# Designing a minibinder against a bacterial HEAT repeat protein

The surface that the binder covers on this bacterial HEAT repeat domain-containing protein spans the strands and loops near the N-terminus and a neighbouring set of helices. It mixes hydrophobic side chains with charged ones, mostly lysine and arginine.

Target sequence: MEGLQQICLRCFHLIPAETQTCPHCGADLAAFAARDYADKLIAALGHSLSEVRMRAIIALGWRGEGRAAQPLLELALRHPVDVVEGLAVVKSLAGMGVEGRIALVALAERHQAHAVRETAQQVLRTIRHAKH

Starting binder, 66 residues: QFLLFPKSSPKFKEIARRANEFLRSGINSDEETKEVISLFFEYMDENPNIFEALLSFLEEIERRRQ

A model of the two together, with the target as the first chain:
Amino acid sequence: MEGLQQICLRCFHLIPAETQTCPHCGADLAAFAARDYADKLIAALGHSLSEVRMRAIIALGWRGEGRAAQPLLELALRHPVDVVEGLAVVKSLAGMGVEGRIALVALAERHQAHAVRETAQQVLRTIRHAKH
Amino acid sequence: QFLLFPKSSPKFKEIARRANEFLRSGINSDEETKEVISLFFEYMDENPNIFEALLSFLEEIERRRQ
């Protein structure tokens, strides 16, 4: 069976999967793994490439990271004509609990695009009905 | 959680090599940065987990520019 590898997240050498300290740069790979991926994703919301931002939005939604809700709201309001990005933000906020609902209310009131406002309202209605 | 992949994957080897060479060079243009980023995106459809590695790459570039 072929062995597995990982990439050192500091120097990008390929190293065996079980490596704990990178033999090339000395990075503590267990500490890198313990560093919060959500922080990296939130930081990526400020990236100049829309493809990086979009994948970060989707990943944050998949993870349900409630503390990303305010950064996501700020991103959507910062790009008021980017309807595709705004709709992705709405979708991701749906899985972020109370912080997500607060951000959805703000989007429903403040986003420039009607499609984003309407979709935020629809998501809020759906969350209310799921409570039984 | 860690990105794990088969030892023989040529796409992962190329991404790692290009990213490592870029970081070791020390002085790189925005054009060279975009070329390396595009390798991550080309692979991402096959393995979405490579995105964490891309984000770490972007953070390391920023750290070295400071």

All structures and binding effects here are computed predictions, not experimental findings. Each variant is made from, and compared with, the best design so far, called the template. Substitutions are always in the binder, and target residues are marked as such.

## 1. F2Y, N20F, M44L

Loop residue F2 touches target Q6, L29 and A33. N20 in helix 1 hydrogen-bonds to target C11 and H13, and M44 in helix 2 meets target R55. Is this variant predicted to bind more poorly than the template?

Yes, far more poorly. L44 keeps its contact, but Y2 only grazes target Q6, and F20 packs without hydrogen bonds. Either loss could contribute.

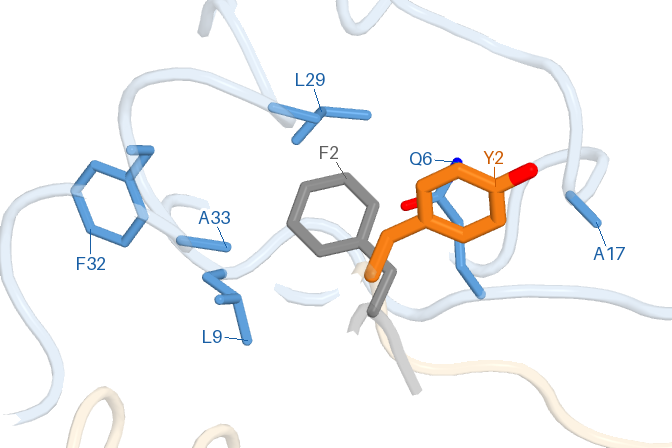
F2Y near target Q6, L29 and A33, with the old side chain gray, the new one orange and target residues blue. Here and below, any dashes link polar atoms that lie close in one sampled model; only those that persist from model to model count as bonds in the text.

## 2. L4K, I37R, L55V

Binder L4 rests on target L4 and A17, I37 brushes target L49, and L55 in helix 3 covers target K40, L41 and A44. In which direction is predicted binding pushed?

Steeply downward. No reliable complex emerges, perhaps because adding charges and shortening a leucine weaken hydrophobic packing.

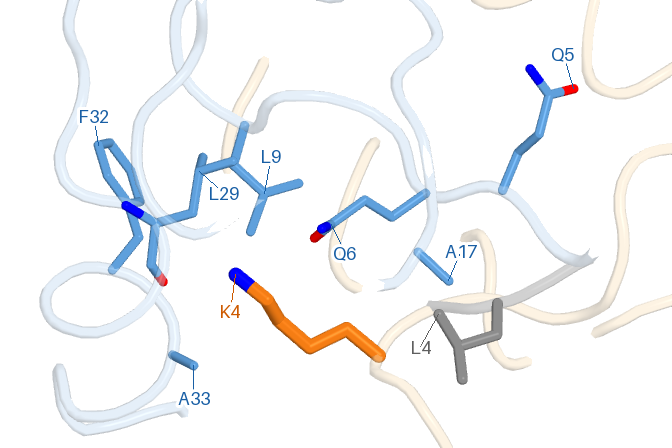
L4K laid onto the template's pose, near target Q6 and A17.

## 3. L4F, P6N

In the N-terminal loop, L4 contacts target L4 and A17, while P6 skims target G3, L4 and Q5. Is the predicted effect on affinity positive, negative or null?

Roughly null, so the template stays. F4 finds no stable partner, and the loop's backbone hydrogen bonds to target G3 and Q5 disappear. The contacts do not explain why this costs so little.

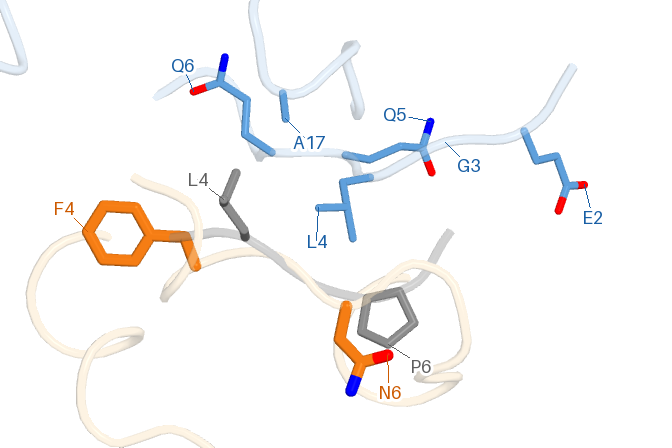
L4F and P6N near target G3, L4, Q5 and A17.

## 4. F51W, F57Y, E59V

In helix 3, F51 sits against target L41, R55 and A56, F57 meets target F12, and E59 grazes target K40. Is a poorer binder expected?

Yes, a much poorer one, with no dependable placement. Tryptophan may overfill its site, though no substitution is tested alone.

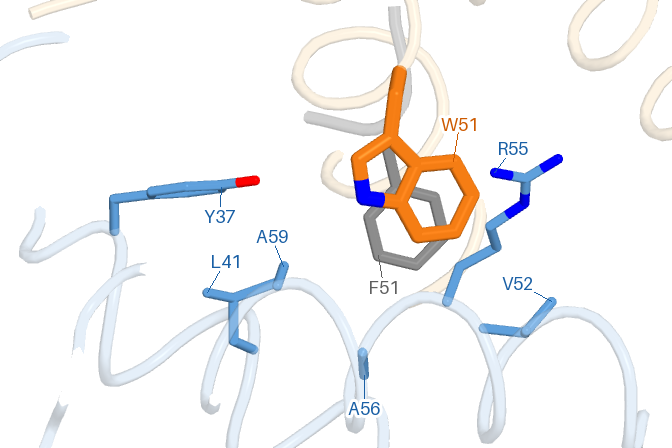
F51W among target L41, R55 and A56.

## 5. K7S, S56K

K7 pairs its backbone with that of target G3. S56 in helix 3 touches target L9 and hydrogen-bonds to target K40. Which way does modelled binding move?

Sharply downward, and the binder's position becomes uncertain. Repulsion between the new lysine and target K40 is one plausible cause.

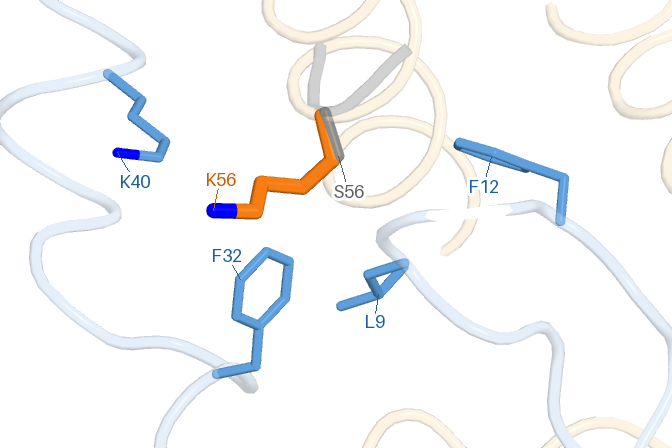
S56K near target L9 and K40.

## 6. F2N, S8H, S56Y

F2 lies on target Q6, L29 and A33, S8 has a backbone hydrogen bond with target E2, and S56 bonds to target K40. Is the computed effect positive, negative or null?

Positive, and this becomes the template. N2 keeps only target Q6, and H8 has no lasting contact. Y56 spreads over target L9, F32, R35 and K40, hydrogen-bonding to the target's F32 backbone, while the salt bridge to target K40 passes from binder E52 to E59. These changes come together, so none can take the credit.

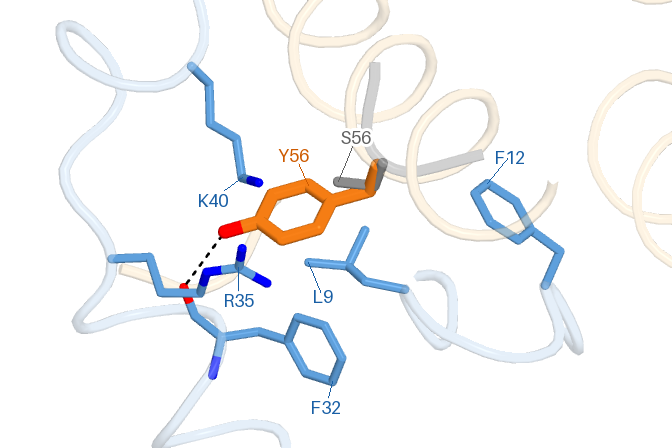
S56Y among target L9, F32, R35 and K40.

## 7. A19W, L58K

A19 in helix 1 faces target F12, and L58 in helix 3 leans on target H47 and V52. Is this variant a poorer binder in the prediction?

Yes, by far, and it docks unconvincingly. Tryptophan may crowd target F12, and lysine may bring charge to a site suited to leucine.

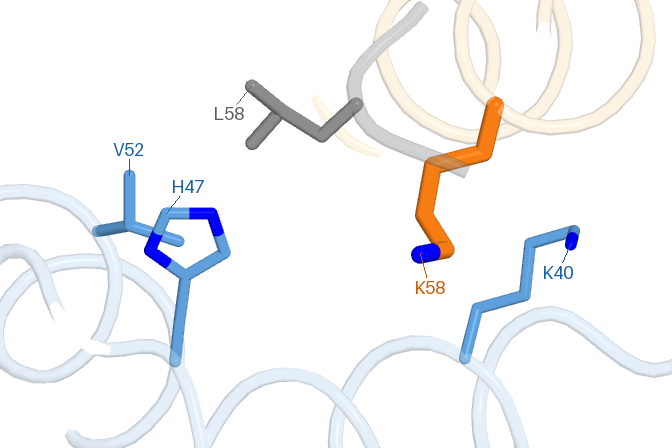
L58K laid onto the template's pose, near target H47 and V52.

## 8. A19S, Y56S

A19 touches target F12, while Y56 spans target L9, F32, R35 and K40. In which direction do these substitutions push predicted binding?

Upward, and both are carried forward. S19 still meets target F12. S56 recovers its hydrogen bond to target K40, whose salt bridge returns from binder E59 to E52. The tyrosine's wider footprint appears dispensable, although either substitution could supply the gain.

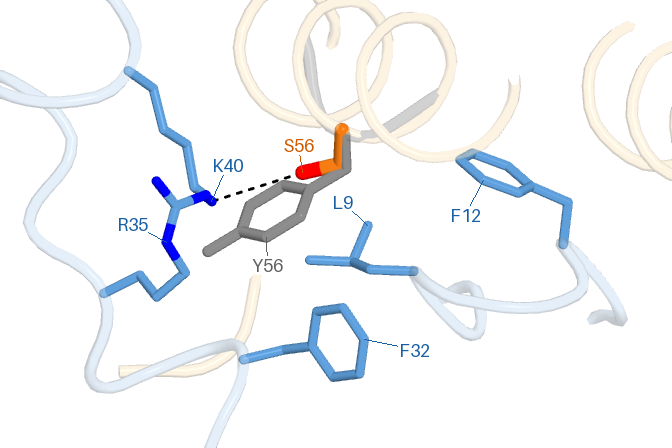
Y56S near target L9, F32, R35 and K40.

## 9. N20F, L55N, R63E

N20 bonds to target C11 and H13, L55 covers target K40, L41 and A44, and R63 lies near the like charge of target R10. Is the expected effect positive, negative or null?

Strongly negative, with no trustworthy bound structure. Lost hydrogen bonds and hydrophobic packing probably outweigh any benefit from reversing the charge.

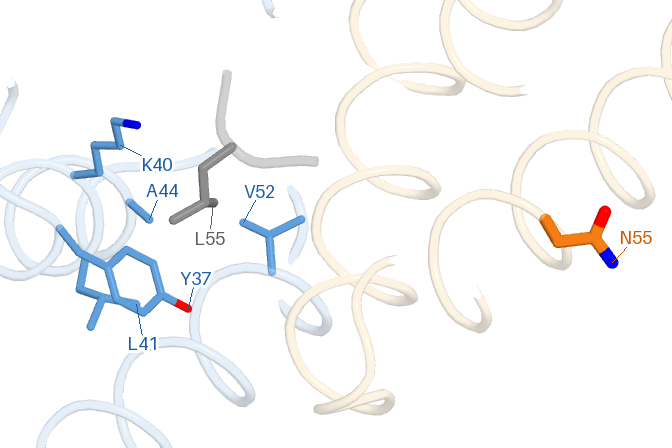
L55N laid onto the template's pose, near target K40, L41 and A44.

## 10. F5H, E59T

F5 pairs backbones with target Q5, and in this template E59 forms a salt bridge with target R35. Is modelled binding poorer?

Yes, much poorer. Neither new residue holds a contact, and binder L4 and K7 lose interactions too. Loosening of the loop may compound the missing salt bridge.

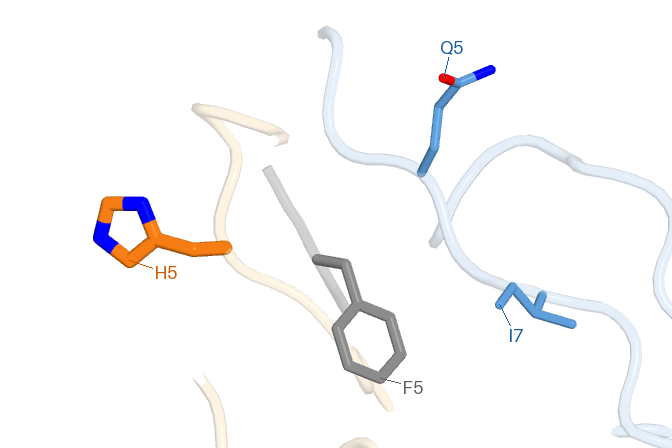
F5H beside target Q5 and I7.

## 11. A16L, F41R, L58Y

A16 in helix 1 nestles against target I7 and L14. F41 in helix 2 lies on target E51, V52 and R55, and L58 on target H47 and V52. Where does predicted binding go?

Far downward, leaving the arrangement unresolved. Larger side chains may not fit, and arginine may repel target R55.

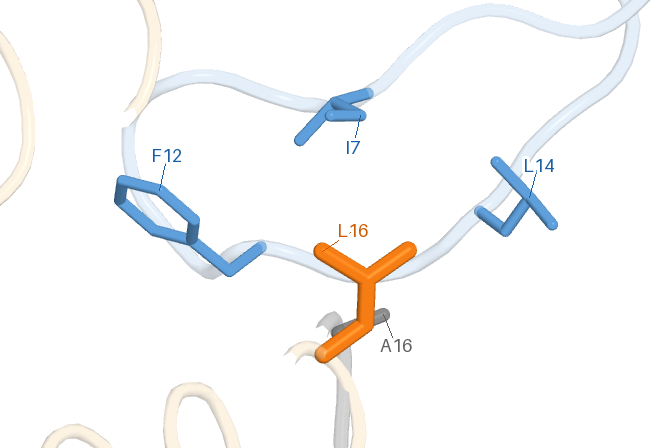
A16L near target I7, F12 and L14.

## 12. E32D, F51L, S56K

E32 has no regular partner, F51 contacts target L41, R55 and A56, and S56 bonds to target K40. Is the computed effect on affinity positive, negative or null?

Heavily negative, without a credible binding mode. S56K again accompanies a large loss, consistent with repulsion, but removing the F51 ring may also matter.

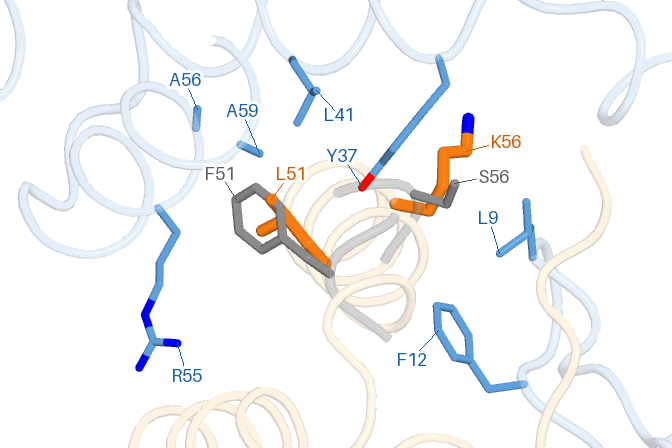
F51L and S56K near target L9, L41, R55 and A56.

## 13. P6N, S19W

P6 lightly brushes target G3, L4 and Q5, and S19 abuts target F12. Is the variant expected to bind more poorly?

Yes, far more poorly, and it cannot be placed reliably. Since P6N is tolerated in variant 3, the bulky tryptophan is the likelier cause.

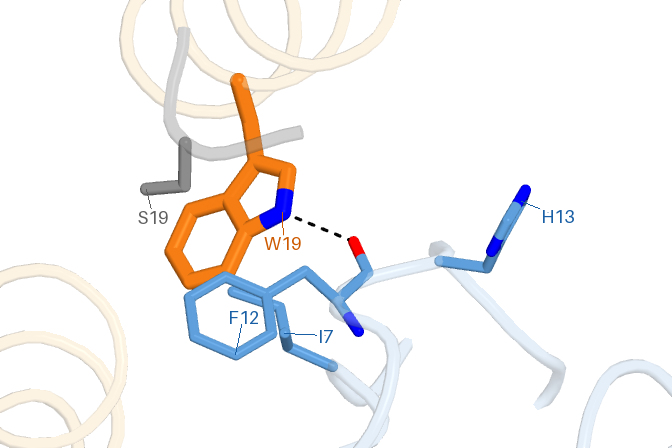
S19W near target I7, F12 and H13.

## 14. S19A, E52P

S19 touches target F12. E52 in helix 3 rests on target Y37 and forms a salt bridge with target K40. Which way is modelled binding pushed?

Sharply downward. A19 keeps its contact, but P52 retains only target Y37, and binder L55 loses target A44. Proline removes the charge and may distort the helix, though reverting position 19 could also cost something.

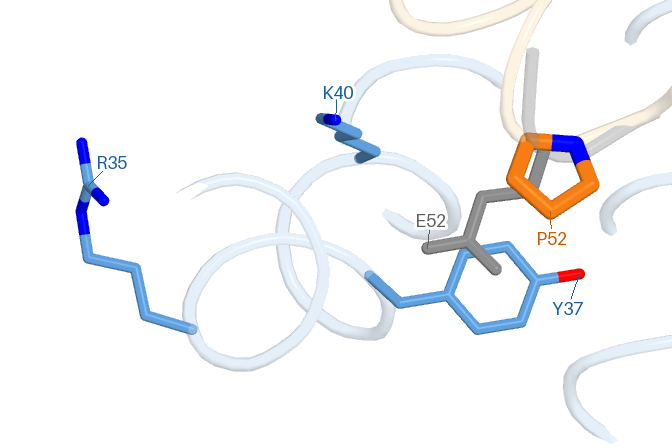
E52P near target R35, Y37 and K40.

## 15. A16Y, N20Q

A16 fits against target I7 and L14, while N20 engages target C11, F12 and H13. Is the predicted effect positive, negative or null?

Strongly negative, and the complex is poorly defined. Alanine to tyrosine adds much more bulk than asparagine to glutamine, which suggests crowding at position 16.

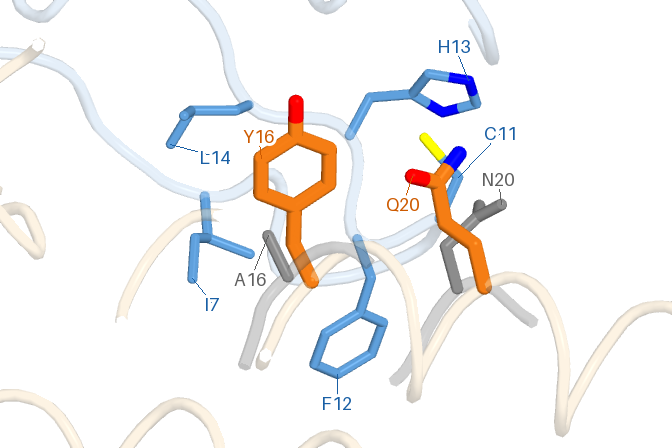
A16Y and N20Q near target I7, F12, H13 and L14.

## 16. K7Y, F41Y

K7 lies along target G3, L4 and Q5, and F41 along target E51, V52 and R55. Does the prediction make this a poorer binder?

Yes, a far poorer one. Y7 keeps only target Q5. Y41 hydrogen-bonds to the target's E51 backbone but leaves target V52 and R55. The new bond apparently cannot repay the lost contacts.

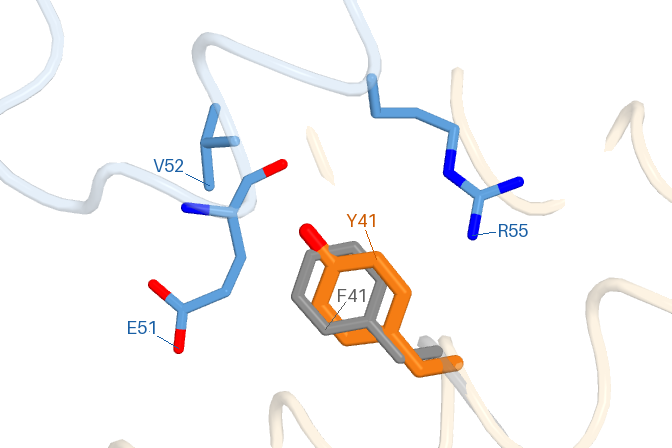
F41Y beside target E51, V52 and R55.

## 17. S19I, N20D, R64W

S19 meets target F12, N20 bonds to target C11 and H13, and R64 just reaches target R10. In which direction does computed binding shift?

Steeply downward. I19 stays on target F12, W64 has no settled contact, and D20 merely rests against target H13. Aspartate's side chain cannot donate a hydrogen bond to a backbone carbonyl, which may explain part of the loss.

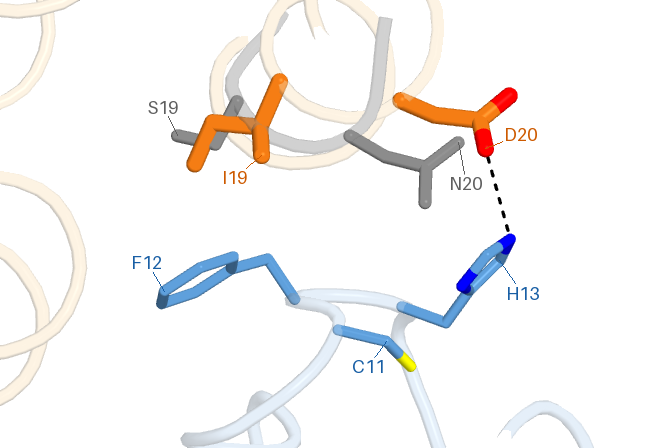
S19I and N20D near target C11, F12 and H13.

## 18. F5Y, F41Y

F5 shares a backbone hydrogen bond with target Q5, and F41 covers target E51, V52 and R55. Is the modelled effect of two added hydroxyls positive, negative or null?

Negative, though less so than in variant 16. Y5 preserves its bond, while Y41 again bonds to target E51 and loses target V52. That hydrophobic contact may be worth more than the polar one.

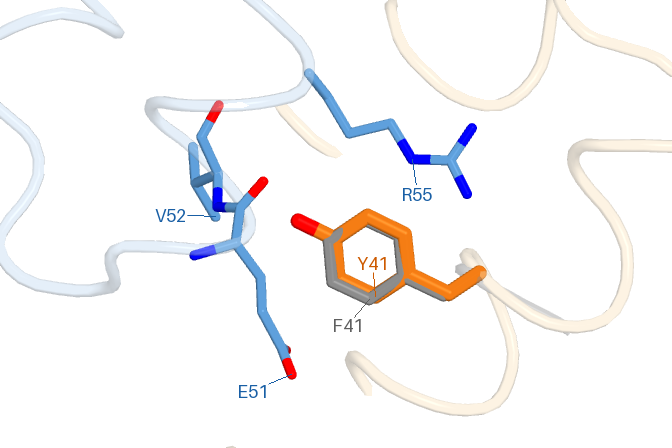
F41Y with target E51, V52 and R55.

## 19. N2P, N20Q

N2 hydrogen-bonds to target Q6, and N20 to target H13 and the target's C11 backbone. Is this variant predicted to be a poorer binder?

No, a better one, and it becomes the template. P2 touches target Q6 without a hydrogen bond. Q20 lies against target F12 and H13, keeps the bond to the histidine and moves its backbone bond to target F12. The longer amide may suit this strand, or proline may steady the loop. The result also points to A16Y as the likely problem in variant 15.

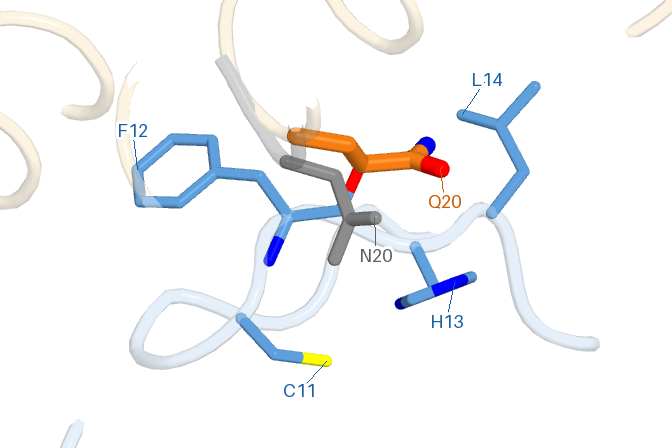
N20Q beside target C11, F12, H13 and L14.

## What this target wants

Variant 19 is the best design overall. It differs from the start by F2P, S8H, A19S and N20Q, and is predicted to bind far better, with a confidently modelled interface.

Final sequence: QPLLFPKHSPKFKEIARRSQEFLRSGINSDEETKEVISLFFEYMDENPNIFEALLSFLEEIERRRQ

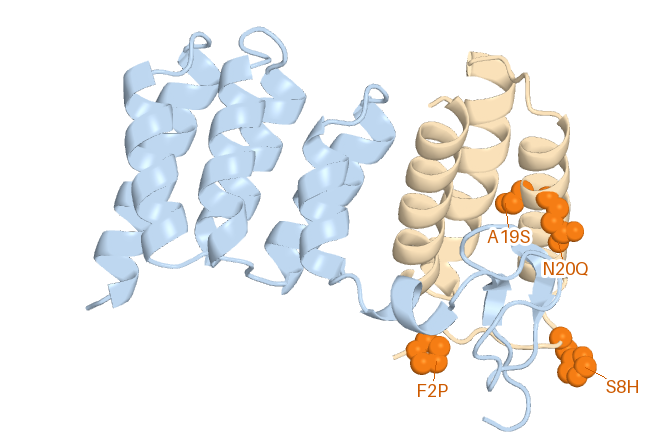
The final complex, with the target pale blue, the binder pale orange and side chains that differ from the start as orange spheres.

Against the target's strands, the predictions favor small side chains at binder positions 16 and 19, and an amide at 20 that can hydrogen-bond to target H13 and the nearby backbone. Binder L23 and F57 add hydrophobic cover for target F12. In the loop, F5 and K7 pair backbones with the target, while position 2 needs no aromatic ring.

Against the target's helices, they favor keeping binder F41, F51, L55 and L58 as a hydrophobic face. Beside it, E52 and S56 engage target K40, and E59 pairs with target R35.

The predictions disfavor variants with bulk at 16 or 19, phenylalanine or aspartate at 20, tyrosine at 41, proline at 52, lysine at 56, or polar and charged residues on the hydrophobic face. Every variant combines substitutions, so these preferences for single positions remain inferences.